# A nanobody against a LytR/AlgR family regulator

A helical threonine stood out in this site on a LytR/AlgR family transcriptional regulator from Eubacteriales, because the starting nanobody's CDR3 loop both leaned on it and hydrogen-bonded to it. Nearby strands and loops completed the surface, meeting CDR1, CDR2 and part of the framework.

Target sequence, possibly a single domain of the protein: MKLICREGDVNLTKDNFVYAESELHYVSIWVLENDALQKYSLRITLDGLEKQITVSDIWRIHKSFLVNATYVKAIRRYGVNLTTGNILSVSRAKYNAIQQKYTEYNRKICK

Starting nanobody (VHH): QVQLQESGGGLVQAGGSLRLSCAASGNIFSVRHRGWYRQAPGKEREFVAAILGSGRTNYADSVKGRFTISRDNAKNTVYLQMNSLKPEDTAVYYCASITRTYWGQGTQVTVSS

Folding the sequences together gives this model.
């Protein structure tokens, strides 16, 4: 899935998309590239990005965050911890639903 | 196609050490970011540690200060050095890609009191 971003073009895959963050006029997309997280910026809404990404299991954990489920290592009351070391806010209203999604996702990817 | 193979598991007394290895073959680039998970009988598989291609590491709280993840890129191998082992560390240890798309078969670690 090719995106044209401020920093250049990026090909999103199920493996390299980590999370997206809504900013004032942009969405920042964090991608594992060149062995590290790289930031790409788009003029899009987070809702619009959420609808377009079909390559992986994407969770809307907060009004400001989309995360690729495959990178989630723990769900805490006030934060989603990623295997990349990032901690992202989770909406209080979404916490229970996200915890259920996490349990179901782990069962699905474990043999 | 990519294959992950764990080795180094075994039986050890509490307070002891073990070093696990995770060798990759095939499409090694797709598994350059790797992690360790573990599963005790009757429990859910849980995250232990991860290492990015850059060498950046991240650990579960329960193992911080006792376990060290490292990599040898020339051998396409990731290691887990486990020190100060406790009976509660007893589990099957799995190597996985950071995306959890690819898994090894697992290696048993048993820590006796």
């Amino acid at each position: 899935m090719k995106l044209i971003c401020r920093e250049g073009d990026v090909n999103l895959t199920k493996d390299n998309f980590v999370y997206a963050e809504s900013e004032l006029h942009y969405v920042s997309i964090w991608v594992l590239e060149n062995d590290a997280l790289q930031k790409y910026s788009l003029r899009i809404t987070l809702d619009g990005l959420e609808k377009q990404i079909t390559v992986s299991d994407i969770w809307r954990i907060h009004k400001s965050f989309l995360v690729n489920a495959t990178y989630v290592k723990a769900i805490r009351r006030y934060g989603v911890n990623l295997t990349t070391g990032n901690i992202l806010s989770v909406s209080r209203a979404k916490y229970n639903a996200i915890q259920q999604k996490y349990t179901e996702y782990n069962r699905k990817i474990c043999k | 196609q990519v294959q992950l193979q764990e080795s180094g598991g075994g039986l050890v007394q509490a307070g002891g050490s073990l070093r696990l290895s995770c060798a990759a073959s095939g499409n090694i680039f797709s598994v350059r970011h790797r992690g360790w998970y573990r599963q005790a009988p009757g429990k859910e598989r849980e995250f232990v540690a991860a290492i990015l291609g850059s060498g950046r590491t991240n650990y579960a709280d329960s193992v911080k200060g006792r376990f060290t993840i490292s990599r040898d890129n020339a051998k396409n191998t990731v290691y887990l050095q486990m020190n100060s082992l406790k009976p509660e560390d007893t589990a099957v240890y799995y190597c996985a890609s950071i995306t959890r798309t690819y898994w090894g078969q697992g290696t048993q670690v048993t820590v006796s009191s």

Every structure and outcome here was computed, and none was checked by experiment. Residues are numbered sequentially along each chain, without an antibody numbering scheme. Each step made one or more swaps in the working design, the best nanobody up to that point, and was compared with it.

## Step 1: G53T and S54D

Our model suggested that G53T with S54D severely hindered recognition of the target. In the binder's CDR2, Gly53 had only grazed target Asp35, while Ser54 had rested against it and hydrogen-bonded to its backbone. The variant could not be placed reliably. A new carboxylate beside that aspartate may have been repelled, or threonine may have strained the loop. The two effects could not be separated.

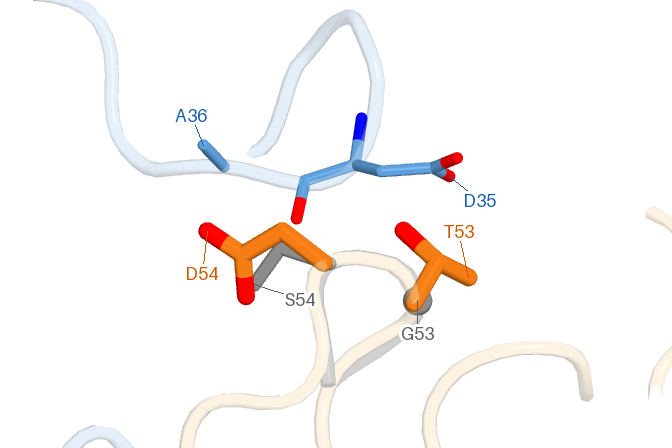
G53T and S54D overlaid on the earlier pose near target Asp35 and Ala36, with old side chains in gray, new ones in orange and target residues in blue. These views use one predicted model apiece and draw its polar contacts as dashes; the text goes by what most predictions agree on, which may be fewer bonds.

## Step 2: R100A

R100A was predicted to make the binder far less potent. Arg100, in CDR3, had hydrogen-bonded to the backbone of target Ala69, Thr70 and Val72 and to Asn106, while lying against Thr70, Tyr105 and Ile109. Arginine carries several hydrogen-bond donors at the end of a long stalk, which suits backbone carbonyls flanked by nonpolar groups. Alanine offered neither reach nor side-chain donors, probably explaining why no convincing complex emerged.

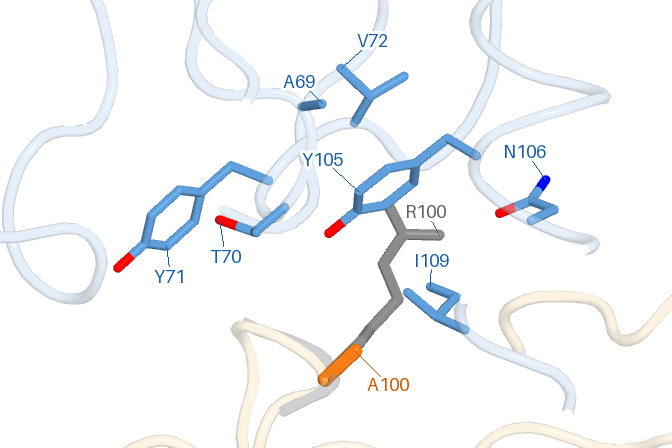
R100A among target Ala69, Thr70, Val72, Tyr105, Asn106 and Ile109.

## Step 3: T99F and R100V

With T99F and R100V, predicted affinity dropped sharply. Binder Thr99 had touched target Asp15, Thr70 and Tyr71, and its backbone had bonded to Thr70. The new CDR3 found no dependable placement. Valine could not reproduce arginine's polar bonds, and given step 2, that loss may have sufficed whatever the phenylalanine did.

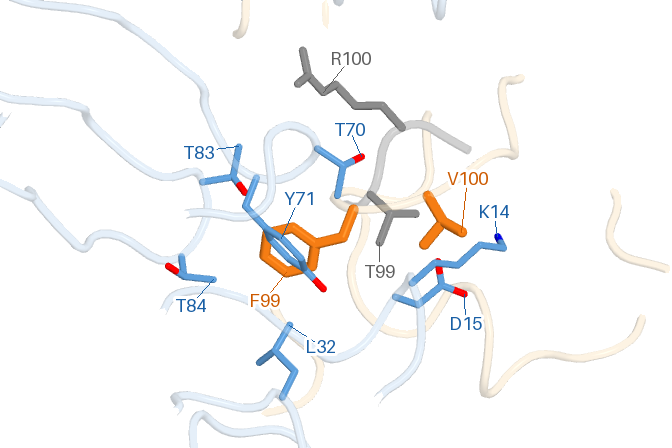
T99F and R100V overlaid on the earlier pose near target Asp15, Thr70 and Tyr71.

## Step 4: R100Y

In the modelled complex, R100Y was a strongly affinity-reducing change, leaving the binding mode unresolved. Tyrosine is large and has a hydroxyl, but its rigid ring seemed a poor substitute for the flexible, charged side chain that had reached the target's backbone and Asn106. Size alone apparently did not satisfy this site.

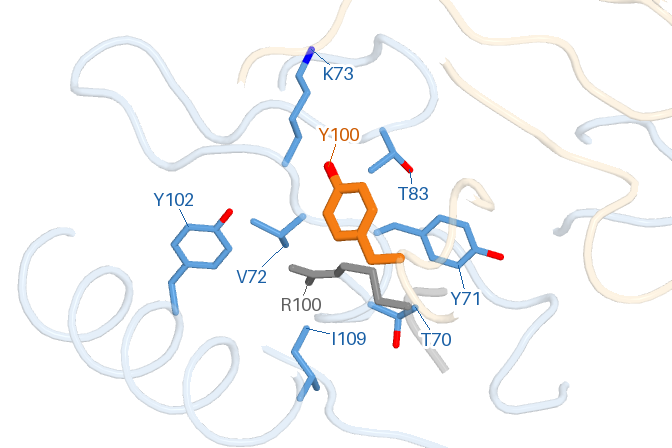
R100Y near target Thr70, Tyr71, Val72 and Ile109.

## Step 5: I98F

For I98F, the prediction was that binding worsened greatly. Ile98 of CDR3 had sat against target Tyr71 and Thr83, and with phenylalanine there was no trustworthy arrangement of the two proteins. Both side chains are hydrophobic, so shape was the likelier problem: a broad, flat ring may not have fitted where a compact, branched group had.

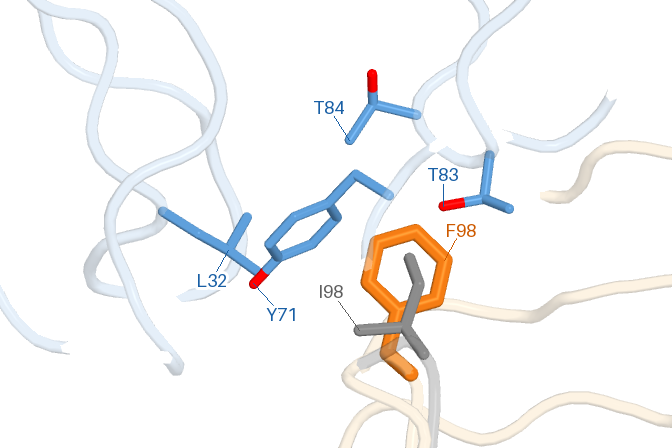
I98F near target Leu32, Tyr71, Thr83 and Thr84.

## Step 6: L52R and T99G

Following L52R and T99G, the target was expected to be bound far worse than by the working design. Leu52 in CDR2 had made a nonpolar contact with target Leu32, which a charged arginine might disturb. Glycine removed the side chain with which binder Thr99 had touched target Asp15, Thr70 and Tyr71. Without a credible complex, this step could not assign the loss to either swap.

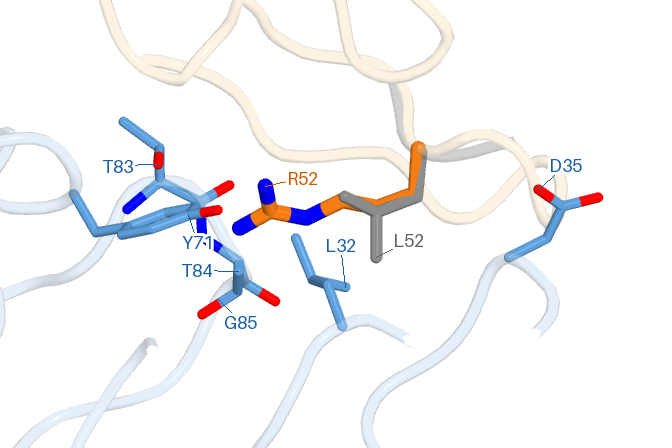
L52R overlaid on the earlier pose near target Leu32, Asp35 and Tyr71.

## Step 7: S54D and R100Y

Modelling suggested that S54D with R100Y badly impaired recognition, and it settled on no clear pose. The pair replaced both the serine that met target Asp35 and the arginine that met the backbone around target Thr70. R100Y alone had already been very damaging in the predictions, so little was learned about the aspartate.

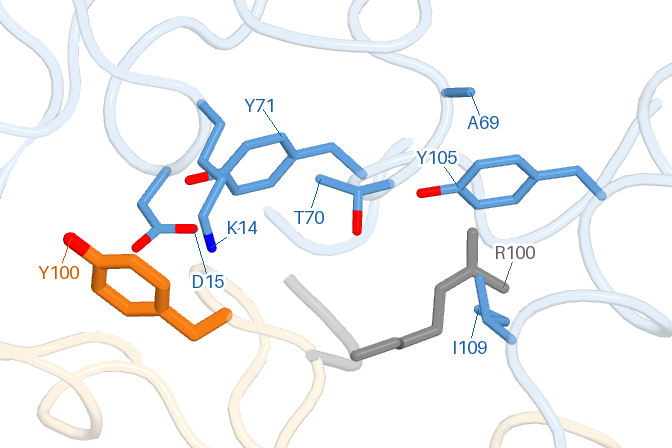
R100Y overlaid on the earlier pose near target Ala69, Thr70, Tyr105 and Ile109.

## Step 8: T99D and R100L

T99D and R100L together rendered the binder much less potent in the prediction, with its position on the target uncertain. Leucine kept some of arginine's nonpolar character but none of its side-chain hydrogen bonding. The new aspartate also put a negative charge where threonine had touched target Asp15. Either could have contributed.

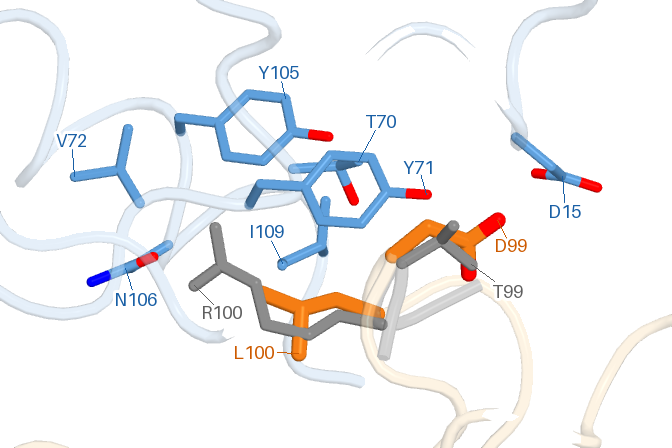
T99D and R100L overlaid on the earlier pose near target Asp15, Thr70, Tyr105 and Asn106.

## Step 9: R32S

After R32S, computed affinity fell steeply. Arg32 in the binder's CDR1 had formed a salt bridge with target Asp35, and the serine variant yielded no reliable complex. Serine is short and uncharged, so the result suggested that this acidic target loop needed a long, positive partner.

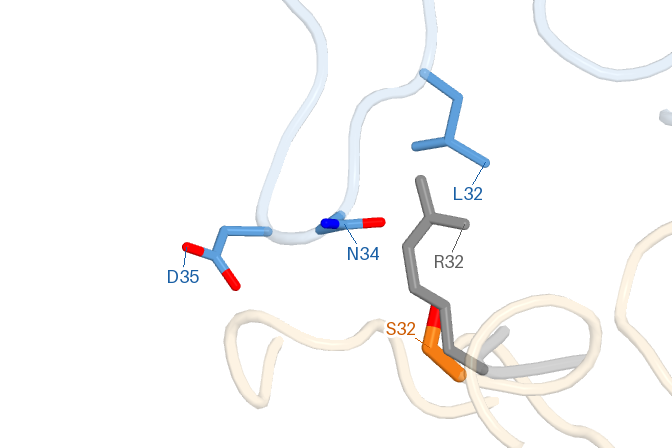
R32S near target Leu32, Asn34 and Asp35.

## Step 10: Y59E and R100W

The Y59E and R100W variant was predicted to have greatly reduced affinity. Tyr59 in CDR2 had merely brushed target Lys73. A glutamate might in principle have attracted that lysine, but no well-defined complex showed it. Tryptophan, for all its bulk, lacked arginine's charge and fan of donors. The nine swaps' predecessors at this position pointed to the arginine's loss as the likelier cause, though the glutamate was not tested separately.

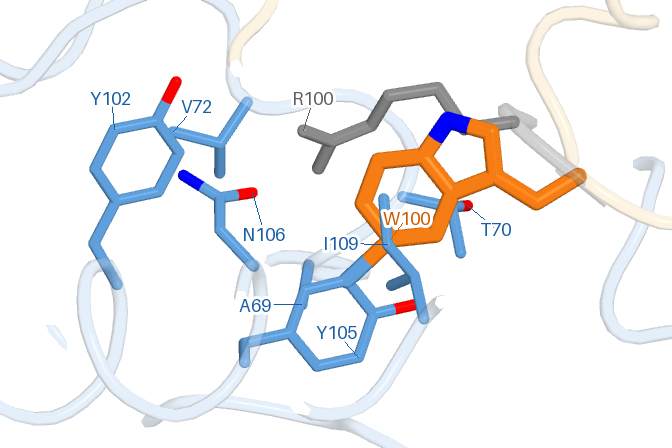
R100W among target Ala69, Thr70, Val72, Tyr105, Asn106 and Ile109.

## Step 11: G53V and I98H

With G53V and I98H, modelled binding deteriorated markedly, and the nanobody had no secure placement. Valine put a branched side chain at the glycine next to target Asp35, while histidine put a polar ring where isoleucine had met target Tyr71 and Thr83. These echoed steps 1 and 5, so crowding at either position was plausible. The starting sequence remained the working design.

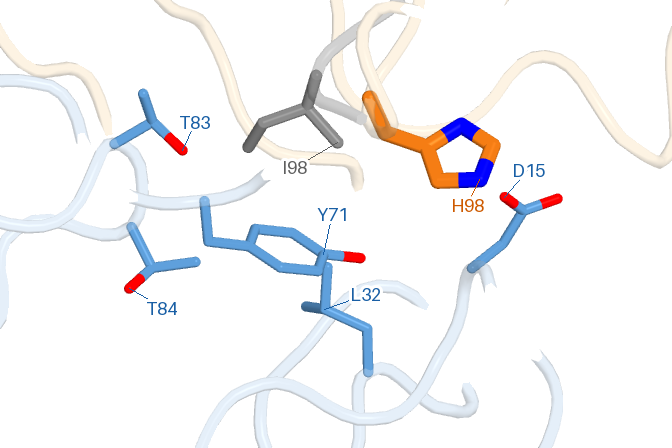
I98H overlaid on the earlier pose near target Tyr71, Thr83 and Thr84.

## Step 12: T99G and T101Q

Following T99G and T101Q, the target was predicted to be bound better, and both swaps entered the working design. Binder Gly99 gave up threonine's side-chain contacts but kept the backbone hydrogen bond to target Thr70. Thr101 had hardly reached target Lys14 and Asp15, whereas the longer Gln101 lay against Asp15 and hydrogen-bonded to it, as suits an amide facing a carboxylate.

Other contacts shifted too. Binder Arg32 traded its salt bridge with target Asp35 for hydrogen bonds to the backbone of Glu33 and Asn34, and leaned on Asn34. Binder Leu52 lost contact with target Leu32, as did binder Ile98 with target Tyr71. Since glycine was tolerated here, L52R became the stronger suspect in step 6.

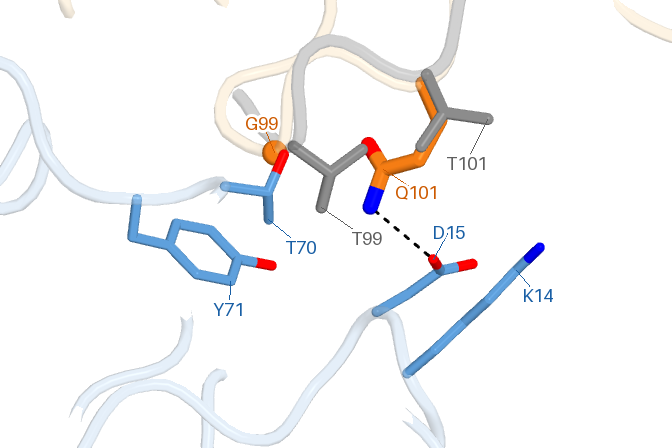
T99G and T101Q near target Lys14, Asp15, Thr70 and Tyr71.

## Step 13: F29L and R32T

Our model suggested that F29L with R32T hindered recognition. In the working design, both CDR1 residues had rested on target Asn34. Leu29 made no lasting contact, and Thr32 only skimmed Asn34, without arginine's bonds to the target backbone. Binder Ser54 also stopped pressing against target Asp35. The shorter side chains seemed to loosen the hold on this loop, though their shares were unclear, and neither was kept.

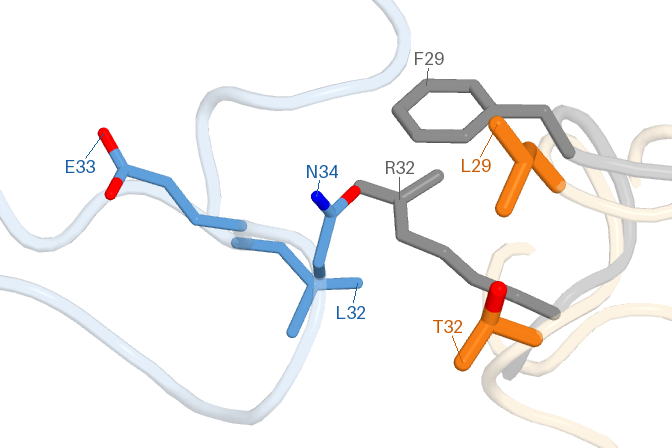
F29L and R32T near target Leu32, Glu33 and Asn34.

## Step 14: G99T

G99T, which restored threonine while keeping Gln101, was predicted to make the binder less potent. Thr99 again touched target Asp15, Thr70 and Tyr71, and binder Ile98 regained target Tyr71. Binder Arg32 returned to its salt bridge but let go of target Glu33 and Asn34. The added CDR3 contacts did not explain the decline, although glycine may have let the loop settle more comfortably. This reversal showed that the predictions favored Gly99 alongside Gln101, and it stayed.

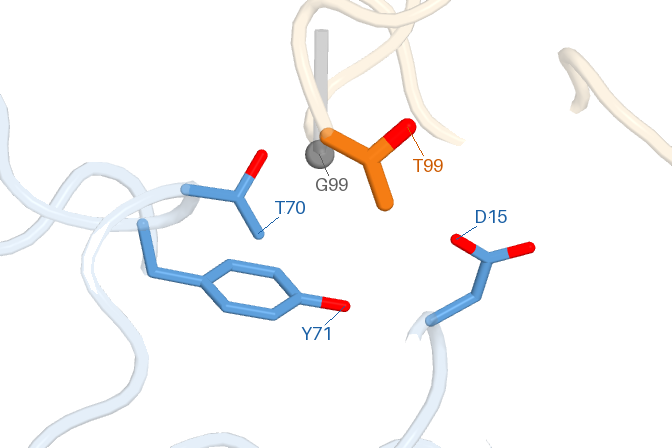
G99T near target Asp15, Thr70 and Tyr71.

## Step 15: F29S

After F29S, predicted affinity increased, and the swap was carried forward. Binder Phe29 had lain against target Asn34, while Ser29 had no persistent contact. Binder Arg32 recovered its salt bridge to target Asp35 and kept its hold on Asn34, losing the bond to the Glu33 backbone. Removing the ring may have freed the arginine to engage both residues. It also suggested that R32T, more than the loss of phenylalanine, had been the trouble in step 13.

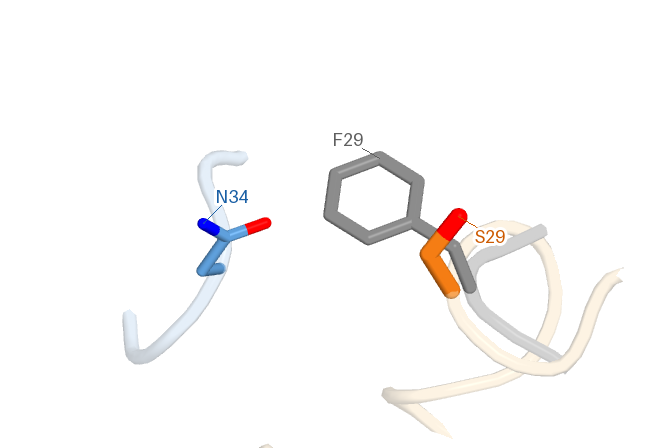
F29S near target Asn34.

## Step 16: R32A and A50P

In the modelled complex, R32A with A50P was a heavily affinity-reducing change, and no firm pose remained. Alanine could not supply binder Arg32's salt bridge to target Asp35 or its bond to the Asn34 backbone. Ala50 in CDR2 had only fringed target Thr83, but proline there may have distorted the binder's own backbone. Either swap could have been responsible.

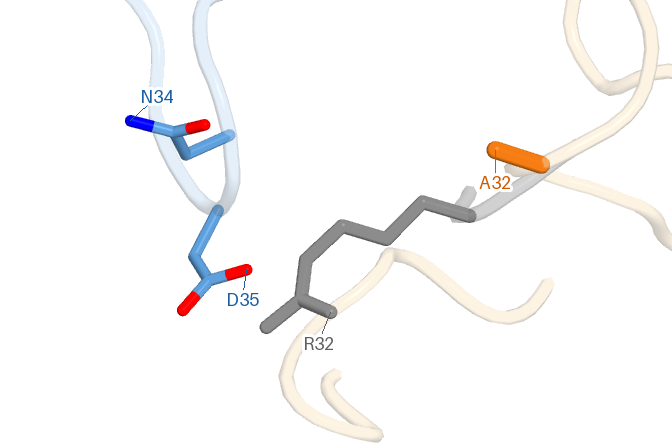
R32A near target Asn34 and Asp35.

## Step 17: G99F and R100A

For G99F with R100A, predicted binding worsened drastically, leaving the complex undefined. Phenylalanine added bulk where binder Gly99 had met target Thr70 through its backbone alone. Alanine again removed the arginine's reach to target Ala69, Thr70, Val72, Asn106 and Ile109, a loss that had been enough by itself in step 2.

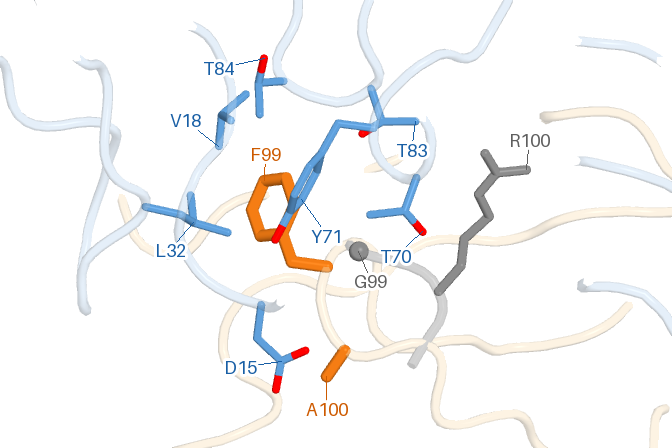
G99F and R100A overlaid on the earlier pose near target Asp15, Thr70 and Tyr71.

## The resulting design

The best design overall came from step 15 and carried F29S, T99G and T101Q. It had a confidently modelled interface and was predicted to bind far better than the starting nanobody.

Final sequence: QVQLQESGGGLVQAGGSLRLSCAASGNISSVRHRGWYRQAPGKEREFVAAILGSGRTNYADSVKGRFTISRDNAKNTVYLQMNSLKPEDTAVYYCASIGRQYWGQGTQVTVSS

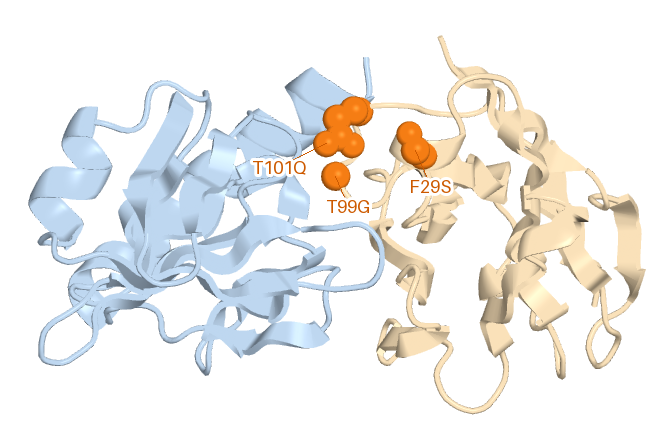
The whole final complex, with the target in pale blue, the binder in pale orange and side chains that differ from the start as orange spheres.

## What this target wants from a binder

The predictions favored two binder arginines above all. Arg100 bonded to the target backbone at Ala69, Thr70 and Val72 and to Asn106, and no small, aliphatic or aromatic replacement held up. Arg32 engaged target Asn34 and Asp35, and every variant that shortened it fared worse.

Around these, the models favored a compact, branched Ile98 against target Thr83 and Thr84, and Gly99 bonding through its backbone to target Thr70. Gln101 supplied an amide for target Asp15, though its own benefit was never isolated. At binder position 29, a small serine was preferred to phenylalanine.

Supporting contacts were never varied on their own. Binder His33 and Ser54 met the target stretch from Leu32 to Asp35, Phe47 and Asn58 met target Lys73 and Thr83, and Arg45 touched target Cys110. Framework Glu44 and Asp61 formed salt bridges with target Arg107 and Arg76, respectively.

The predictions argued most clearly against losing either arginine or placing a ring at binder position 98. With less certainty, because these swaps came in pairs, they disfavored proline at 50, arginine at 52, branching at 53, bulk at 99, and acidic side chains at 54 or 99, next to the target's own aspartates.